A phenylalanine on a helix is the only aromatic residue at this site, which lies on a lysozyme inhibitor LprI-like N-terminal domain-containing protein from Serratia. The binder is a nanobody. All structures and outcomes here come from computation, and none has been measured in the lab.

Target: MKIKMLAAALVFAATPAFVSAAPAATQDTEQNVLMKYQYSKTYMQCMDKDGGNTPGAAACIEAEFKLWDARLNKAYKESLKFKAAPKAWREAQRNWLKFKDSQCLALVAAPHGSGDALDSASCQLNMTIDRTLQLESNDWPVS

Starting binder: QVQLQESGGGLVQAGGSLRLSCAASGNTSSLSIMGWYRQAPGKEREFVAAITRDGNTAYADSVKGRFTISRDNAKNTVYLQMNSLKPEDTAVYYCASLSLGYWGQGTQVTVSS

Numbering runs sequentially along each chain, without an antibody scheme. Mutations are always the binder's, and each mutant is compared with the working design, the best so far.

## Mutant 1

Q: Do D54G and L98F undermine what the starting design does well?

A: Yes, predicted binding weakens. In CDR2, Gly54 gives up the aspartate's contact with target Lys98. In CDR3, the Phe98 ring rests on target Val108 and Ala117, but the backbone hydrogen bond to target Ser120 disappears. Either mutation could be responsible, and neither is kept.

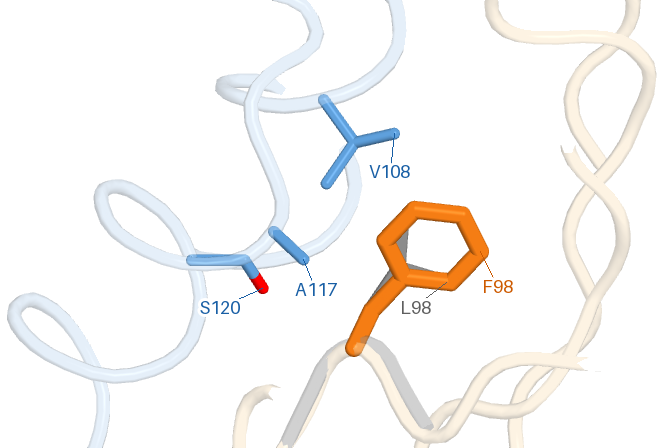
L98F near target Val108, Ala117 and Ser120, with the old side chain gray, the new one orange and the target's residues blue. Dashes in these pictures mark polar contacts in a single prediction; some don't hold up in repeat predictions, and the text doesn't count them.

## Mutant 2

Q: If the binder carried L98F and Y102R, would predicted binding get stronger?

A: No, it would stay about the same. This time Phe98 keeps the bond to target Ser120. Arg102 in CDR3 replaces tyrosine's hydrogen bond to target Glu62 with a salt bridge, but leaves target Ala58. Gains and losses may cancel, and the working design stands.

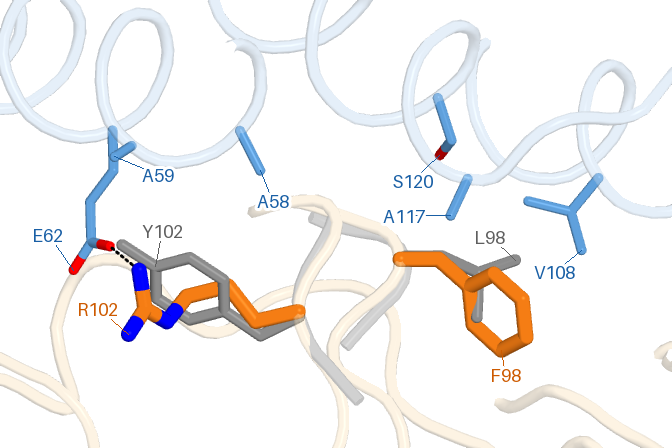
L98F and Y102R near target Glu62, Val108 and Ala117.

## Mutant 3

Q: Is the mutant with D54S and L100I worth synthesizing for tighter binding?

A: Likely yes: it is predicted to bind better. Ile100 in CDR3 settles against target Glu62, which leucine only grazed, while binder Tyr102 stops packing there. Ser54 loses the contact with target Lys98. The branched isoleucine may fit more snugly, but neither mutation is tested alone. Both enter the working design.

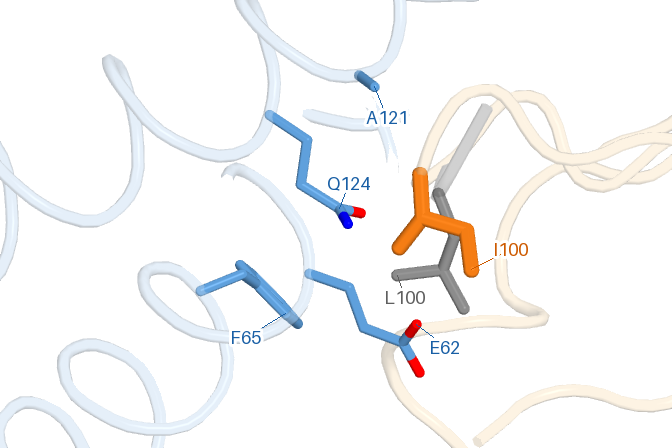
L100I near target Glu62, Phe65, Ala121 and Gln124.

## Mutant 4

Q: Are S29I and G101W predicted to improve on the working design?

A: No, they are a large step backward. Ile29 in CDR1 gains packing but cannot make serine's hydrogen bond to target Asp69. Trp101 in CDR3 lies against target Ser114 and Ala117. The binder shifts, perhaps to accommodate the large ring, and its Ser32 and Ile33 lose their contacts with target Asp101.

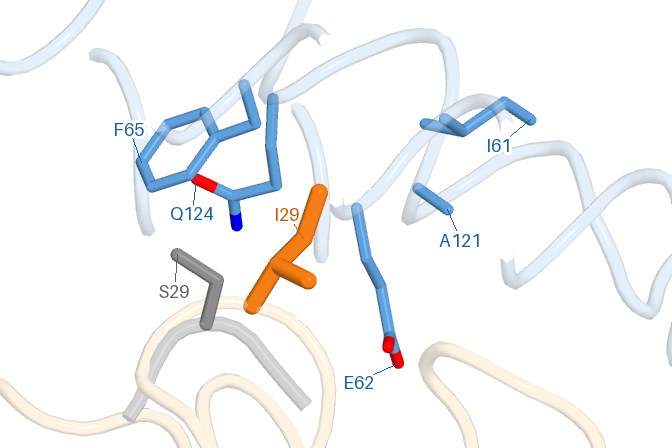
S29I near target Glu62, Phe65 and Gln124, with the old binder laid onto the new pose.

## Mutant 5

Q: Could L98Q give the binder a tighter hold?

A: No, the predicted hold is far looser, with no reliable placement on the target. Leu98 rests on target Val108 while its backbone hydrogen-bonds to target Ser120 and Ala121. A polar amide probably suits this greasy spot poorly.

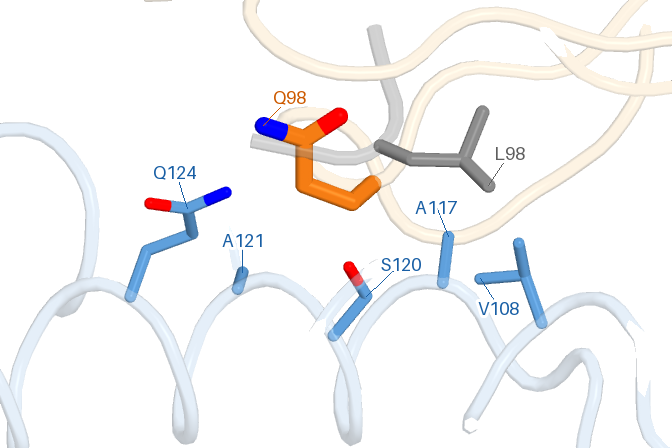
L98Q near target Val108, Ser120 and Ala121.

## Mutant 6

Q: Do S29Y and I100L undermine the working design?

A: No, predicted binding keeps pace. Tyr29 trades the hydrogen bond to target Asp69 for one to target Glu62, and lies along target Phe65 and Lys66. Leu100 touches target Glu62, as isoleucine does. The exchange looks even, and neither mutation is kept.

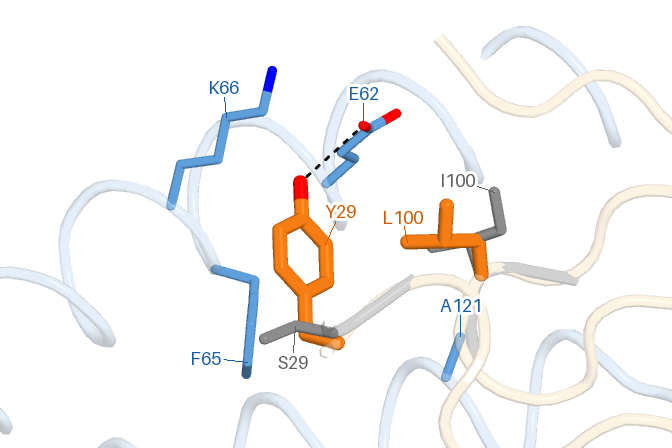
S29Y and I100L near target Glu62, Phe65 and Lys66, with the old binder laid onto the new pose.

## Mutant 7

Q: With S99L and G101P, would predicted binding get stronger?

A: No, it would weaken sharply. Leu99 in CDR3 touches target Phe65 and Gln124, and Pro101 meets target Ala58. However, backbone hydrogen bonds vanish from binder position 99 to target Gln124 and from binder Leu98 to target Ser120. Bulk or proline's rigidity may distort the loop.

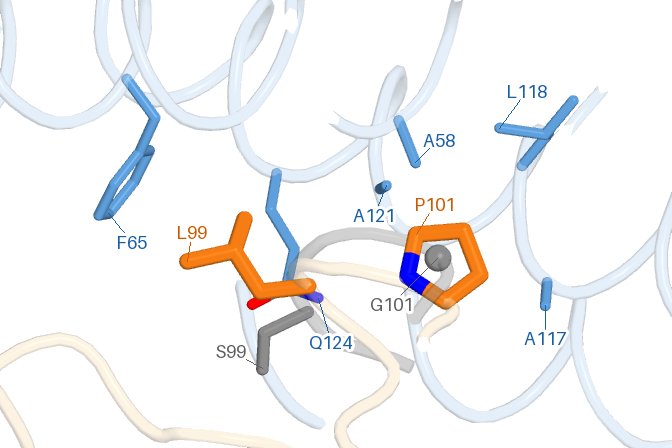
S99L and G101P near target Ala58, Phe65 and Gln124.

## Mutant 8

Q: Is G101A worth synthesizing for tighter binding?

A: Probably yes, since predicted binding improves. Glycine only skims the target, whereas alanine's methyl group packs against target Ala117 and Leu118. It seems to fill a small hydrophobic gap, outweighing a lost contact between binder Phe47 and target Ala109. G101A joins the working design.

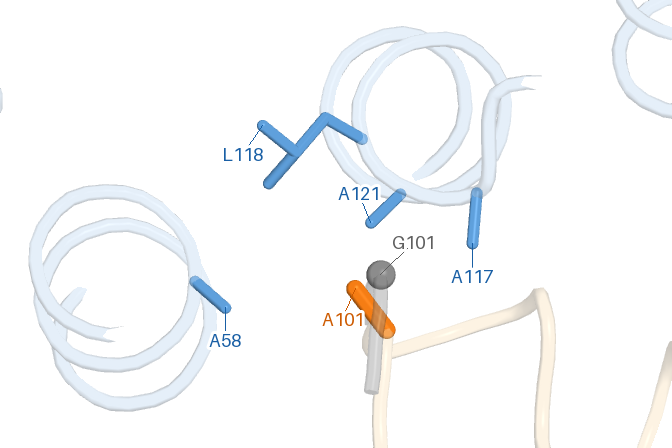
G101A near target Ala117 and Leu118.

## Mutant 9

Q: Are L98V and S99G predicted to be an improvement?

A: No, they are far worse, and no trustworthy complex emerges. The shorter valine may fail to reach target Val108, and glycine may loosen the backbone that bonds to target Gln124. Their effects cannot be separated.

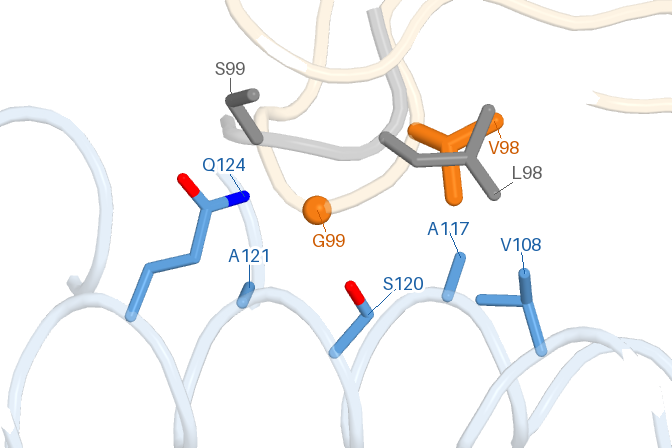
L98V and S99G near target Val108, Ser120 and Gln124.

## Mutant 10

Q: Could I33Y tighten the hold?

A: No, the modelled hold is much looser, and the binder's position becomes uncertain. Ile33 in CDR1 sits against target Asp101 and Cys104, where a tyrosine ring probably lacks room.

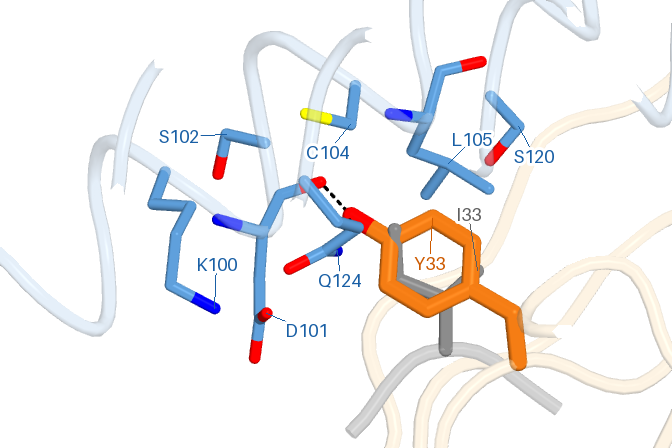
I33Y near target Asp101, Cys104 and Leu105.

## Mutant 11

Q: Do S30L and R53I undermine the working design?

A: No, they build on it, with better predicted binding. Ser30 in CDR1 has no lasting contact, but leucine packs on target Phe65 and Lys66, whose ring and long carbon chain suit it. Position 53 in CDR2 only brushes target Asp101, before and after. The contacts point to Leu30, though it is not tested alone. Both mutations carry forward.

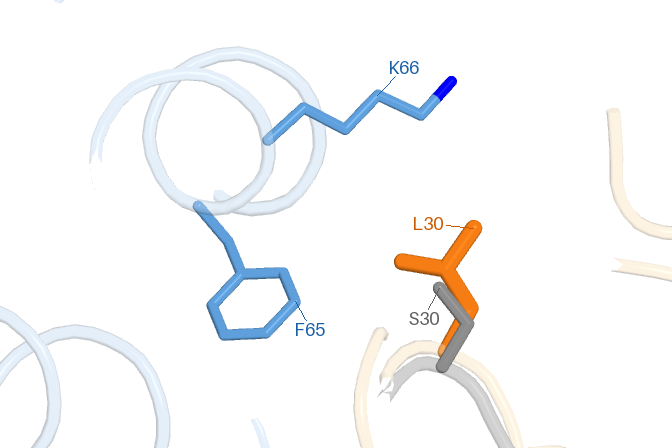
S30L near target Phe65 and Lys66.

## Mutant 12

Q: If the binder carried I33R and N56F, would predicted binding strengthen?

A: No, it would fall steeply, leaving no dependable pose. Arginine, like tyrosine, may be too large for position 33, despite the opposite charge of target Asp101. Phe56 in CDR2 also cannot make asparagine's hydrogen bond to target Ser102. Either could be at fault.

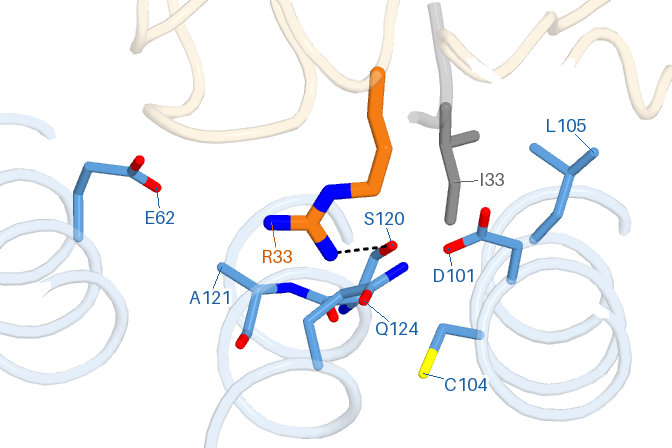
I33R near target Asp101, Cys104 and Leu105.

## Mutant 13

Q: Is T52Y worth synthesizing for tighter binding?

A: No, it is expected to bind far worse, and it finds no convincing placement. Thr52 in CDR2 lies against target Asp101 and Leu105. A large ring probably crowds that helix.

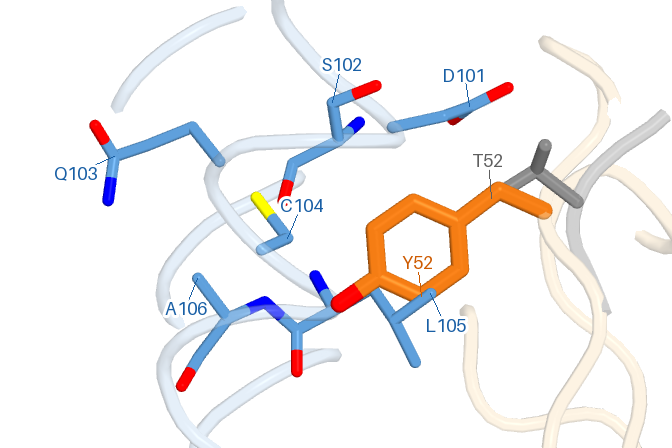
T52Y near target Asp101 and Leu105, with the mutant laid onto the earlier design's pose.

## Mutant 14

Q: Is S99Y predicted to improve on the working design?

A: No, it is a major setback. Tyr99 packs on target Phe65 and Gln124 and hydrogen-bonds to target Lys100, but the backbone bond to target Gln124 goes. Binder Ser29 and Leu30 lose target Phe65, and Ser29 also loses target Asp69. The ring appears to displace CDR1.

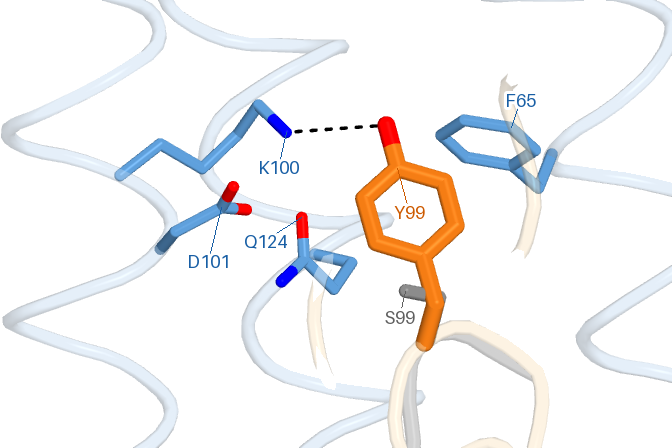
S99Y near target Phe65, Lys100 and Gln124.

## Mutant 15

Q: Could N56S and S99G give a tighter hold?

A: No, the predicted hold is looser. The shorter Ser56 loses the hydrogen bond to target Ser102. Gly99 keeps the backbone bond to target Gln124, but binder Leu98 loses its bond to target Ser120, perhaps because the loop is more flexible. Either loss could matter.

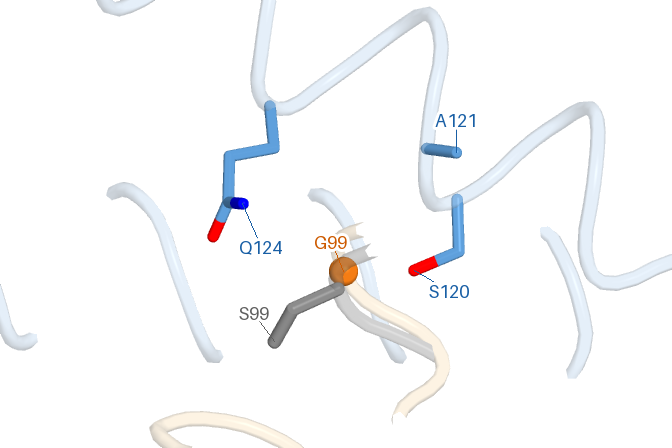
S99G near target Ser120, Ala121 and Gln124.

## Mutant 16

Q: Do S99L and A101P undermine the working design?

A: Yes, predicted binding suffers badly. Pro101 keeps alanine's contacts and adds target Ala58. Leu99 again packs on target Phe65 and gives up the backbone bond to target Gln124, while binder Ser29 and Leu30 lose contacts. The resemblance to S99Y suggests bulk at position 99, though proline may contribute.

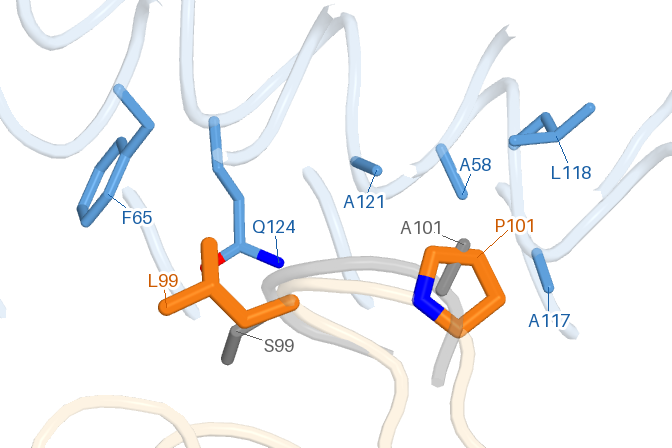
S99L and A101P near target Phe65, Leu118 and Gln124.

## Mutant 17

Q: With L98I and S99Y, would predicted binding get stronger?

A: No, it would be much weaker. Ile98 touches target Ala117 instead of Val108 and loses the backbone bonds to target Ser120 and Ala121. Tyr99 hydrogen-bonds to target Lys100 and Asp101, but the backbone bond to target Gln124 goes and CDR1 again sheds contacts. New side-chain bonds apparently cannot compensate.

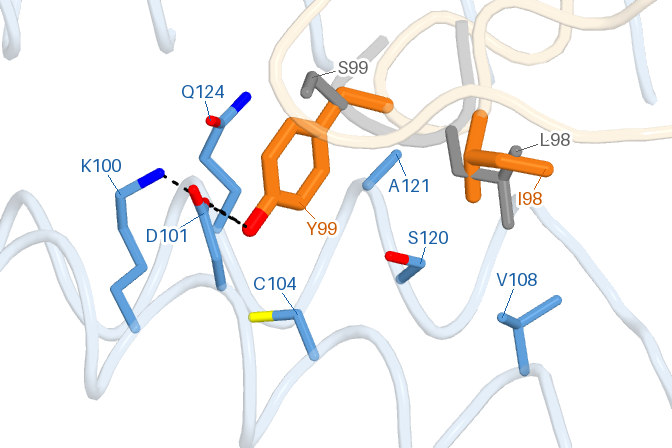
L98I and S99Y near target Asp101, Val108 and Ser120.

## Mutant 18

Q: Is the mutant with S32D and I53P worth synthesizing for tighter binding?

A: No, it is predicted to bind worse. Ser32 in CDR1 hydrogen-bonds to target Asp101 and Gln124. Aspartate forfeits those bonds and gains a salt bridge to target Lys100, but sits close to the like charge of target Asp101. Repulsion is a plausible cause, although Pro53, still scarcely in contact, could strain CDR2.

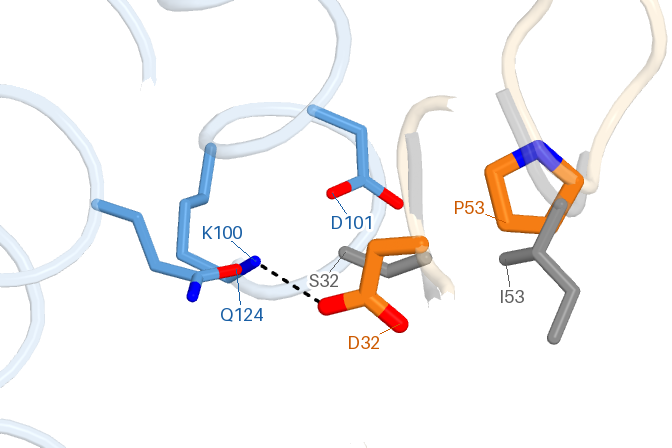
S32D and I53P near target Lys100, Asp101 and Gln124.

## What the target wants

The best design overall is mutant 11, which carries S30L, R53I, D54S, L100I and G101A. It is predicted to bind far better than the start, with a confidently modelled interface.

Final binder: QVQLQESGGGLVQAGGSLRLSCAASGNTSLLSIMGWYRQAPGKEREFVAAITISGNTAYADSVKGRFTISRDNAKNTVYLQMNSLKPEDTAVYYCASLSIAYWGQGTQVTVSS

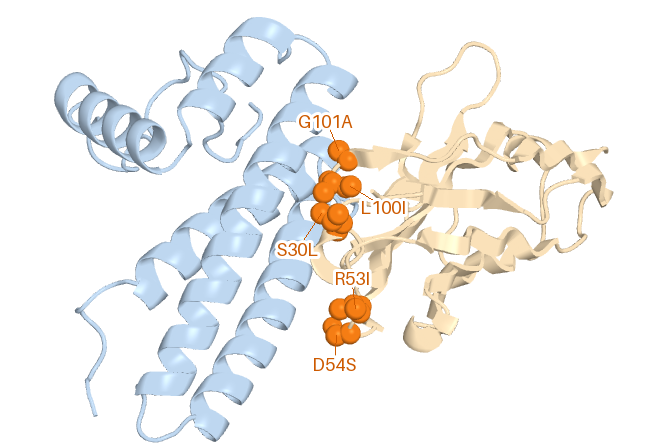
The whole final complex, with the target pale blue, the binder pale orange and side chains that differ from the start as orange spheres.

The predictions favor a CDR3 whose backbone hydrogen-bonds to target Ser120, Ala121 and Gln124. That means leucine at binder position 98, where phenylalanine can be tolerated, and serine at 99. They also favor modest hydrophobic packing: binder Ala101 against target Ala117 and Leu118 and, less certainly, binder Leu30 against target Phe65 and Lys66. Leucine or isoleucine serves at binder position 100.

Along the helix bearing target Asp101, the predictions favor compact, uncharged binder residues: Ser32 and Asn56 for hydrogen bonds, and Ile33 and Thr52 for packing. The binder's framework adds Tyr37, Phe47 and Trp103, which meet the region around target Val108, Gly115 and Ala117.

The predictions argue most clearly against large side chains at binder positions 33, 52 and 99, and glutamine at 98. Paired mutations also cast doubt on valine or isoleucine at 98, glycine at 99, tryptophan or proline at 101, and a negative charge at 32. Extra contacts tend not to pay when they cost the backbone hydrogen bonds of CDR3.